The target, a bacterial OmpR/PhoB-type domain-containing protein, posed a problem of mixed chemistry. Its helices, loops and a strand set aromatic and aliphatic groups among hydroxyls and charges, and a binder must cover such nonpolar surface without depriving polar neighbours of partners. All structures and binding outcomes here were computed, not measured.

Target sequence: MHKNGHSSVLEVADLKMDLENYEVARGDKKIILTPTEFSLLEYLIRNRDHVVTRDSILNRVWSYESDVQTRVVDVYIGYLRKKIDKPFKNKLIHNVRGFGYTIKTT

Starting nanobody: QVQLVESGGGLVQAGGSLRLSCAASGRTSRIFAMGWFRQAPGKERESVAAIILFNGRTHYADSVKGRFTISRDNSKNTVYLQMNSLKPEDTAVYYCAATESFSFRDPGKYEYWGQGTQVTVSS

A model of the two together, with the target as the first chain:
């Protein structure tokens, strides 16, 4: 096993994502994601504080080689928000109208 | 539905190298991981290597670490197994497999399998 130069845990505010055990938590609350939702969240967190376009999300998570329409991105963002945002006061996933999505504090 | 096609197997002398390829087609966007498994006669199928398609993280059986490298192409539809410093005990049928689940270390959790390619390492 080779050693990575950084942690296997990604974080935004109290949201933590364990890339070795495929576990997600917000504060003390365990969040159960599907593998596709996990990959989408990883992409958002690796681009935290920046807007990622719907097209870039579609390409990165669903590959342009699939026959998948851009609106599927909005559906899966909705699934993520239902799990990691709606039950909590501080929302992390934000829509930037006309452009895409970002994950950030505040 | 996903189809997997392996290639690259064959006969090689000990110390030699082979590169296996696995091309995935069909509804591949839901695949979380792809892996290589092998089965020698009279033995159970065992994990060799796996790669998480989204982020490229790799996992290896201890018996192949440092000798085998799993990788993927940019499209994430083809996975490779570079096998170096081959030993007679690496002789087996090698299977490509794909899973939509997080349980990529368990062969019982893989939904899609190729037909296998024979690798024979002579001493």
């Amino acid at each position: 096993m080779h050693k990575n130069g950084h942690s296997s845990v990604l974080e935004v505010a109290d949201l933590k994502m364990d890339l070795e055990n495929y576990e997600v938590a917000r504060g003390d609350k365990k969040i159960i994601l599907t593998p596709t939702e996990f990959s989408l969240l990883e992409y958002l967190i690796r681009n935290r504080d920046h807007v990622v376009t719907r097209d870039s999300i579609l390409n990165r998570v669903w590959s342009y080689e699939s026959d998948v329409q851009t609106r599927v991105v909005d559906v899966y963002i909705g699934y993520l928000r239902k799990k990691i945002d709606k039950p909590f006061k501080n929302k992390l996933i934000h829509n930037v109208r006309g452009f895409g999505y970002t994950i950030k504090t505040t | 539905q996903v189809q997997l096609v392996e290639s690259g197997g064959g006969l090689v002398q000990a110390g030699g190298s082979l590169r296996l390829s696995c091309a995935a087609s069909g509804r591949t966007s839901r695949i979380f991981a792809m892996g290589w498994f092998r089965q020698a006669p009279g033995k159970e199928r065992e994990s060799v290597a796996a790669i998480i398609l989204f982020n490229g993280r790799t996992h290896y059986a201890d018996s192949v670490k440092g000798r085998f490298t799993i990788s993927r192409d940019n499209s994430k539809n083809t996975v490779y197994l570079q096998m170096n410093s081959l030993k007679p005990e690496d002789t087996a049928v090698y299977y490509c497999a794909a899973t939509e689940s997080f349980s990529f270390r368990d062969p019982g959790k893989y939904e899609y399998w190729g037909q296998g390619t024979q690798v024979t390492v002579s001493s």

Residues are numbered sequentially along each chain and belong to the nanobody unless assigned to the target. The starting design was the first running best, and swaps were carried forward only where stated.

## Variant 1: two CDR3 positions

With p.Ser101Tyr + p.Phe104Val, predicted affinity fell sharply. Ser101 had grazed target Pro35, while Phe104 had rested against target Tyr22. No reliable complex emerged, leaving crowding at 101 and the lost ring at 104 as possible causes.

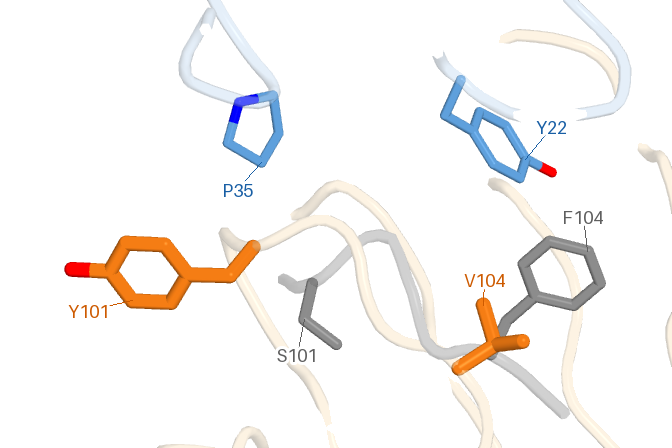
Swaps p.Ser101Tyr + p.Phe104Val near target Tyr22 and Pro35, with old side chains gray, new ones orange and target residues blue. Dashes in these pictures mark polar contacts in a single prediction; a bond that most other predictions lack is treated as absent in the text.

## Variant 2: a hydroxyl and an isomer

The p.Phe32Tyr + p.Ile52Leu variant was expected to be a much weaker binder. Phe32 had lain against target Tyr22 and Pro35, with Ile52 just reaching that tyrosine. The nanobody could no longer be placed confidently; perhaps this largely nonpolar patch accommodated a hydroxyl or altered branching poorly.

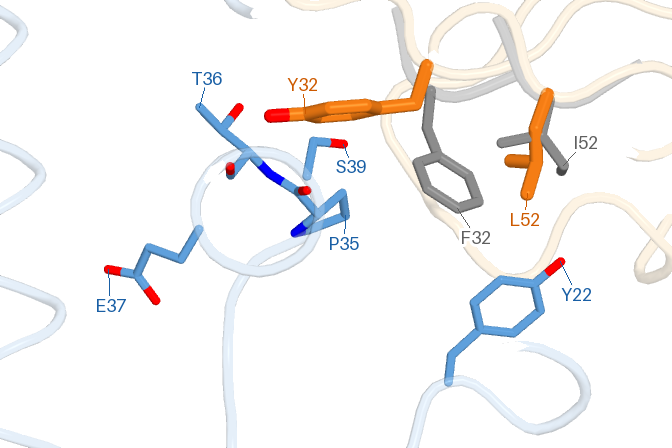
Swaps p.Phe32Tyr + p.Ile52Leu on the earlier pose, near target Tyr22 and Pro35.

## Variant 3: three tyrosines

Predicted affinity fell with p.Ser29Tyr + p.Phe54Tyr + p.His59Tyr. Phe54 had nestled among target Ser39, Glu42, Tyr43, Arg60 and Val61, its backbone hydrogen-bonding to the arginine. Tyr54 kept only the serine and glutamate, hydrogen-bonding to the latter as Asn55 ceased to. Tyr29 retained target Trp62 and reached target Val68, while Tyr59 remained peripheral. The lost packing plausibly outweighed these gains.

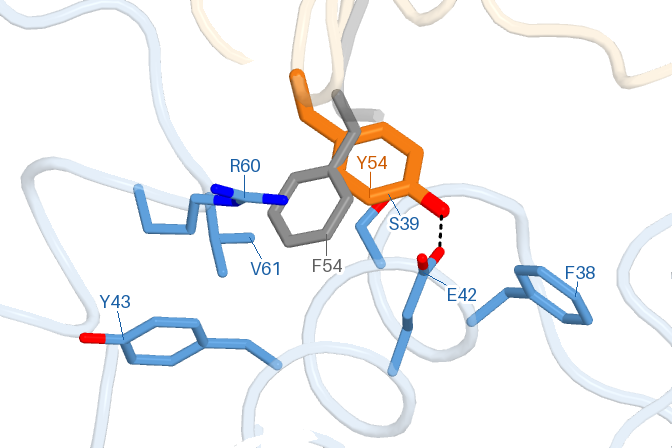
Swap p.Phe54Tyr among target Ser39, Glu42, Tyr43, Arg60 and Val61.

## Variant 4: smaller side chains

Combining p.Phe54Leu + p.Arg57Asn + p.Phe102Val made predicted affinity fall steeply. Arg57 had touched target Leu19 and formed a salt bridge with target Glu20; Phe102 had covered target Tyr22, Thr34, Pro35 and Phe38. Two rings and a charge vanished together, and no dependable structure showed which mattered.

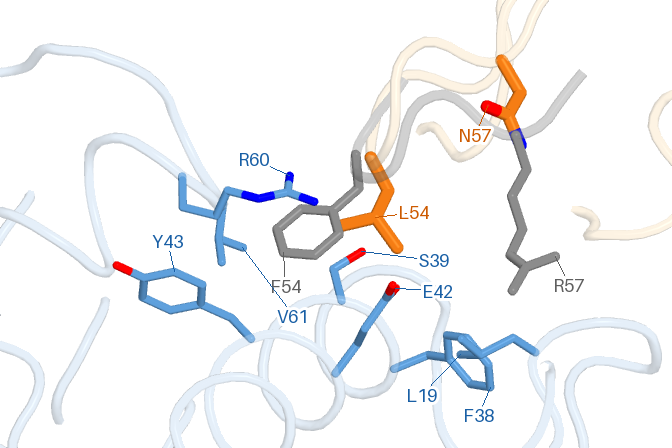
Swaps p.Phe54Leu + p.Arg57Asn near target Leu19, Glu42, Tyr43 and Arg60.

## Variant 5: one swap per loop

Predicted affinity rose with p.Thr28Gln + p.Asn55Ser + p.Glu100Leu, which became the running best. Ser55 gave up the hydrogen bond to target Glu42, and framework Asn77 lost its bond to target Glu65, which Gln28 now brushed. Leu100, like the glutamate, scarcely met target Pro35. These contacts did not explain the gain, although removing a carboxylate near an acid-rich site may have helped.

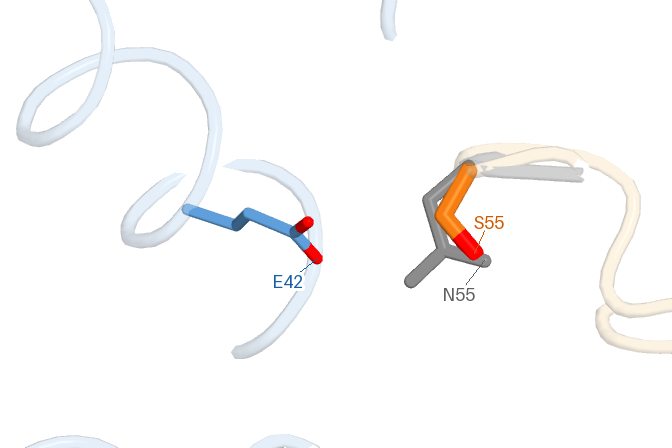
Swap p.Asn55Ser beside target Glu42.

## Variant 6: an amide and two methionines

The swaps p.Ser29Asn + p.Phe54Met + p.Ser101Met were expected to give a far weaker binder. The Ser29 backbone had hydrogen-bonded to target Glu65, and Ser101 had skirted target Pro35. The new arrangement was uncertain, but flexible methionine may have poorly replaced the flat Phe54 ring against target Tyr43.

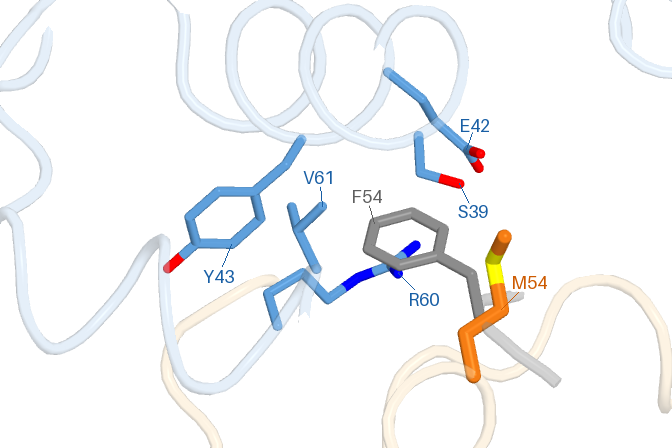
Swap p.Phe54Met among target Ser39, Glu42, Tyr43, Arg60 and Val61.

## Variant 7: three phenylalanine positions

After p.Phe32Asn + p.Phe54Asn + p.Phe104Ala, predicted affinity fell heavily. Phe32 and Phe104 had both contacted target Tyr22, and Phe54 the target's helices. Small amides and a methyl group probably buried too little surface, although no trustworthy complex was available to confirm this.

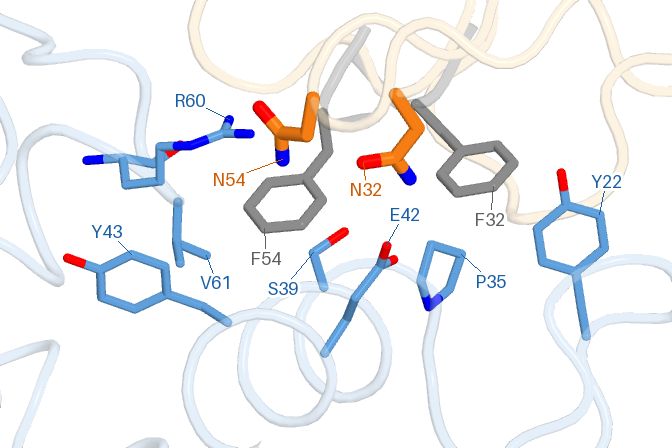
Swaps p.Phe32Asn + p.Phe54Asn on the earlier pose, near target Tyr22, Pro35 and Tyr43.

## Variant 8: an arginine and two leucines

For p.Ser29Arg + p.Arg30Leu + p.Phe54Leu, the fall in predicted affinity was large. Arg30 had leaned on target Thr36 and Trp62, its backbone bonding to target Glu65. Both variants carrying Leu54 lacked a credible binding geometry, suggesting, without isolating the swap, that hydrophobicity alone was insufficient there.

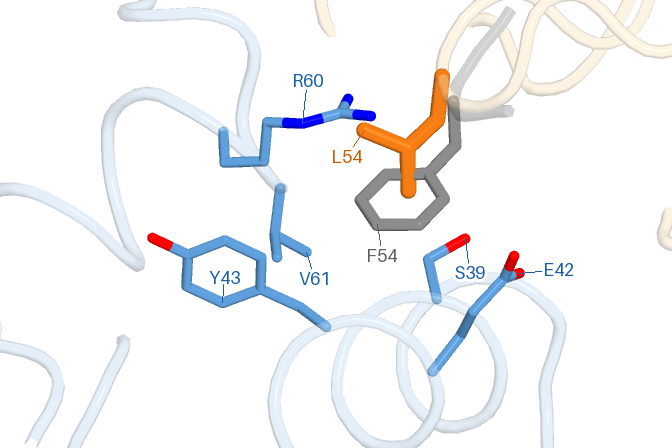
Swap p.Phe54Leu on the earlier pose, near target Glu42, Tyr43 and Arg60.

## Variant 9: positions 30, 54 and 102

With p.Arg30Asn + p.Phe54Glu + p.Phe102Leu, a much weaker binder was expected. Its contacts could not be established. Glu54 would have brought negative charge beside target Glu42, and Leu102 offered less surface than the ring that had spanned target Tyr22, Pro35 and Phe38.

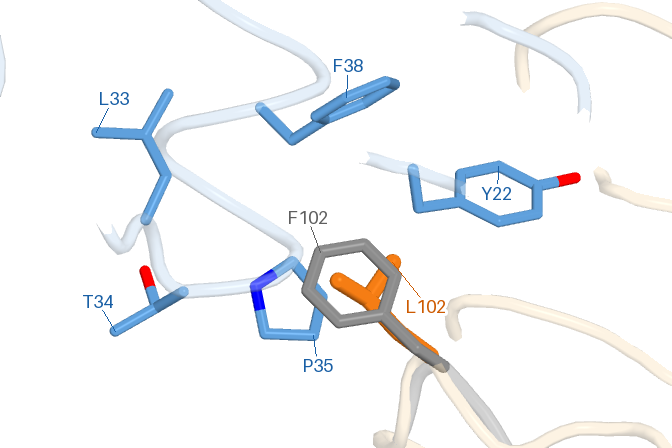
Swap p.Phe102Leu on the earlier pose, near target Tyr22, Pro35 and Phe38.

## Variant 10: two branched residues

The pair p.Gln28Thr + p.Phe104Val was expected to make a stronger binder and became the running best. Restored Thr28 still only brushed target Glu65. Val104 largely withdrew from target Tyr22, which gained a possibly compensating hydrogen bond with His59. The ring at 104 was thus dispensable here, casting suspicion on Tyr101 in variant 1, albeit in a different background.

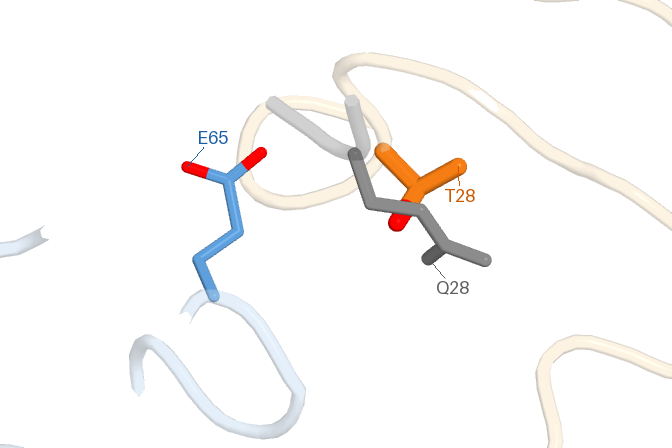
Swap p.Gln28Thr beside target Glu65.

## Variant 11: the interface rim

Predicted affinity fell markedly with p.Ser55Asn + p.Ser101Phe + p.Val104Thr. The replaced residues had made only glancing contact with target Glu42, Pro35 and Tyr22, respectively. No convincing complex resulted, as with tyrosine or methionine at 101, hinting that this position had little room.

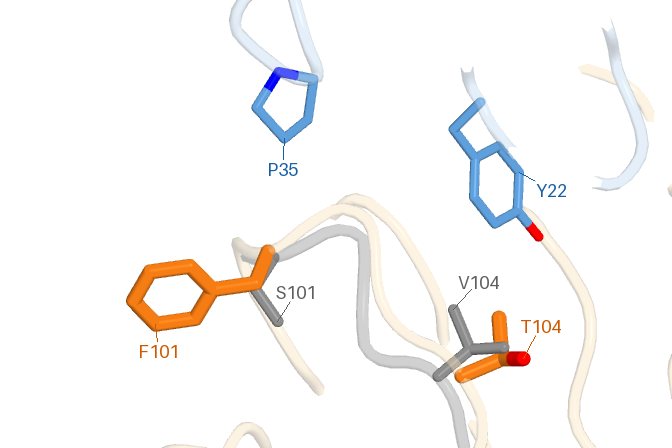
Swaps p.Ser101Phe + p.Val104Thr on the earlier pose, near target Tyr22 and Pro35.

## Variant 12: positions 57, 102 and 104

Carrying p.Arg57Ser + p.Phe102His + p.Val104Phe, the nanobody was expected to be a far weaker binder. Arg57 had contacted target Leu19 but sat near the like charge of target Arg46. Any electrostatic relief was perhaps outweighed by placing polar histidine against target Pro35 and Phe38, though the geometry remained unresolved.

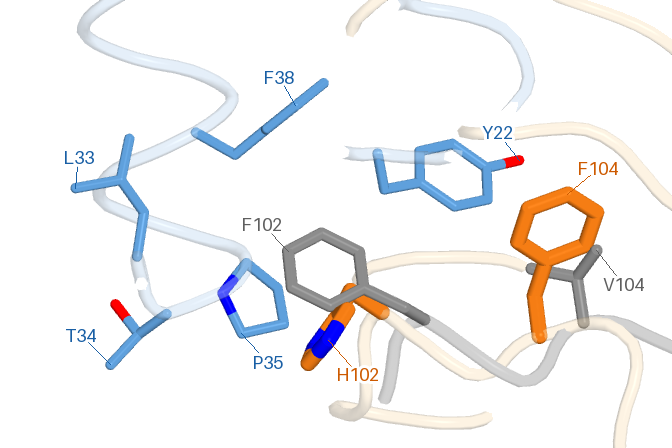
Swaps p.Phe102His + p.Val104Phe on the earlier pose, near target Tyr22, Pro35 and Phe38.

## Variant 13: CDR1 and CDR2

Introducing p.Thr28Asn + p.Arg30Tyr + p.Ile52His brought a steep fall in predicted affinity. In the running best, Thr28 and Arg30 had only skimmed the target, whereas Ile52 had pressed against target Tyr22. Histidine may have disturbed that nonpolar contact, but the variant could not be positioned reliably.

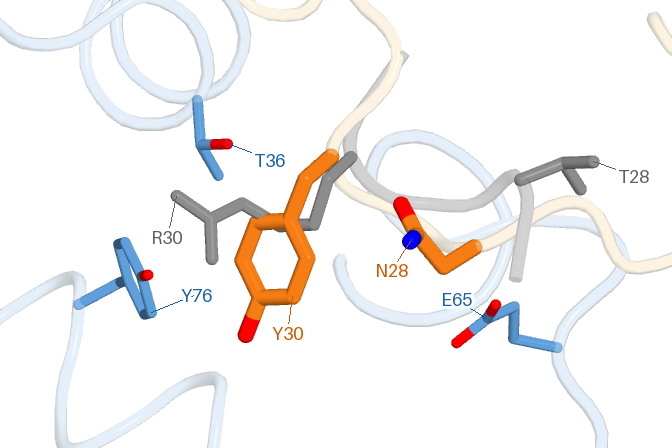
Swaps p.Thr28Asn + p.Arg30Tyr on the earlier pose, near target Thr36, Glu65 and Tyr76.

## Variant 14: three polar residues

With p.Ser29Thr + p.Leu53Glu + p.Leu100Asn, predicted affinity rose, giving a new running best. Asn100 settled against target Pro35, which leucine had merely grazed. Thr29 relinquished target Trp62, and Glu53 just reached target Tyr64.

Elsewhere, Arg27 met target Tyr64, while Arg30 engaged target Thr36 and hydrogen-bonded to target Ser39. Phe54 lost target Val61, but Arg72 no longer lay near the like-charged target Arg60. The benefit may therefore have come partly from these indirect adjustments.

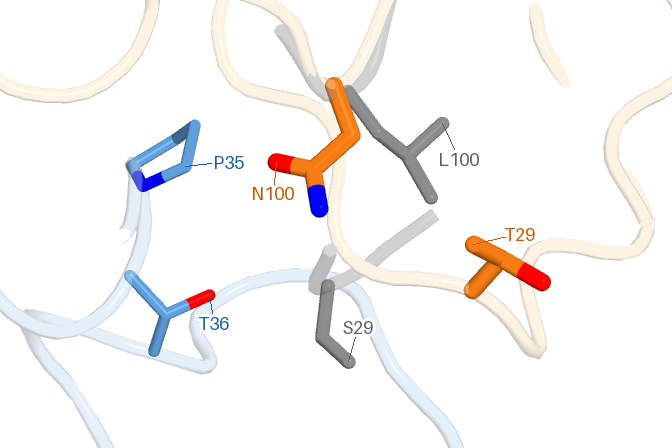
Swaps p.Ser29Thr + p.Leu100Asn near target Pro35 and Thr36, with the old binder laid onto the new pose.

## Variant 15: size and charge

Predicted affinity fell greatly after p.Phe32Ser + p.Phe54Trp + p.Ser55Asp. Phe32 had contacted target Tyr22, Pro35 and Phe38, a span beyond serine's reach. Tryptophan may have been too bulky at 54, and Asp55 risked repelling target Glu42; without a secure structure, these remained conjectures.

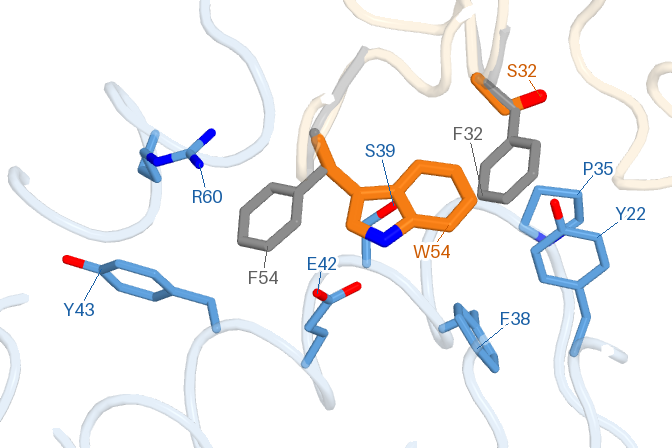
Swaps p.Phe32Ser + p.Phe54Trp on the earlier pose, near target Tyr22, Phe38 and Tyr43.

## Variant 16: CDR2 and CDR3

The p.Phe54His + p.Asn100Glu + p.Phe102Leu variant was expected to be a much weaker binder. In a shifted pose, His54 hydrogen-bonded to target Ser39 and Glu42 but left target Tyr43. Leu102 lost target Leu33 and Thr34, and Glu100 loosened from target Pro35. The recent Arg27 and Arg30 contacts disappeared, although His59 and Val104 gained packing against target Tyr22. Again, hydrogen bonds at 54 apparently did not repay lost packing.

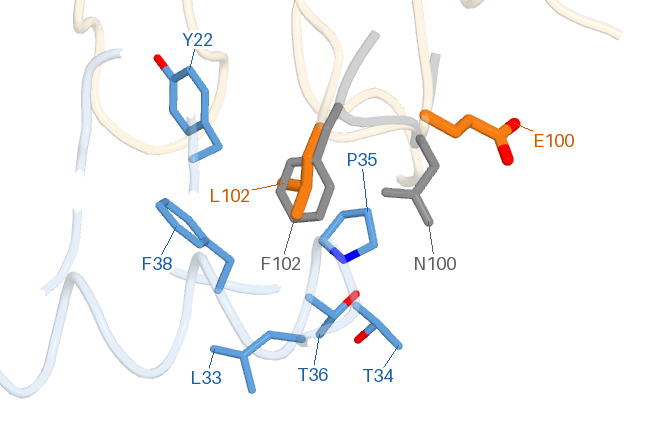
Swaps p.Asn100Glu + p.Phe102Leu near target Tyr22, Leu33, Thr34, Pro35 and Phe38.

## What the site favored

The overall best was variant 14, expected to be a far stronger binder than the start and differing from it by p.Ser29Thr + p.Leu53Glu + p.Asn55Ser + p.Glu100Asn + p.Phe104Val.

Final sequence: QVQLVESGGGLVQAGGSLRLSCAASGRTTRIFAMGWFRQAPGKERESVAAIIEFSGRTHYADSVKGRFTISRDNSKNTVYLQMNSLKPEDTAVYYCAATNSFSVRDPGKYEYWGQGTQVTVSS

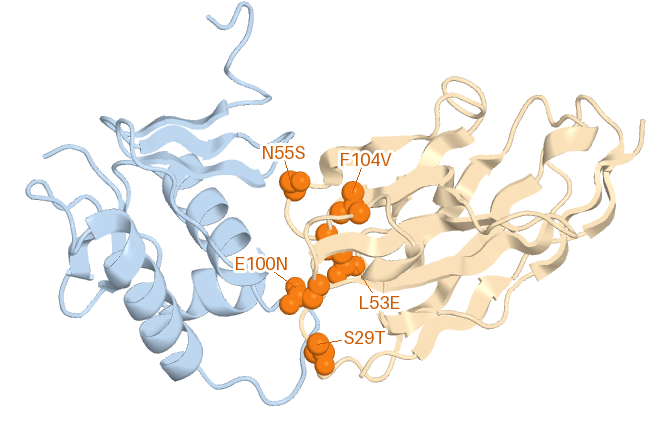
The final complex, with the target pale blue, the binder pale orange and side chains differing from the start as orange spheres.

The predictions favored three phenylalanines: Phe32 and Phe102 around target Tyr22, Pro35 and Phe38, and Phe54 against target Ser39, Glu42, Tyr43 and Arg60. Nonpolar Ile52 and hydrogen-bonding His59 also engaged target Tyr22. Long arginines at 27, 30 and 57 extended the interface, while framework residues 75 to 77 met target Tyr64.

At the rim, they favored compact residues: Thr29, Ser55, Asn100, Ser101 and Val104. They disfavored bulk at 101 and every tested replacement of the three phenylalanines, even by other aromatics. Because swaps always came in groups, these preferences were inferences, but they pointed toward preserving the aromatic core while adjusting its edges.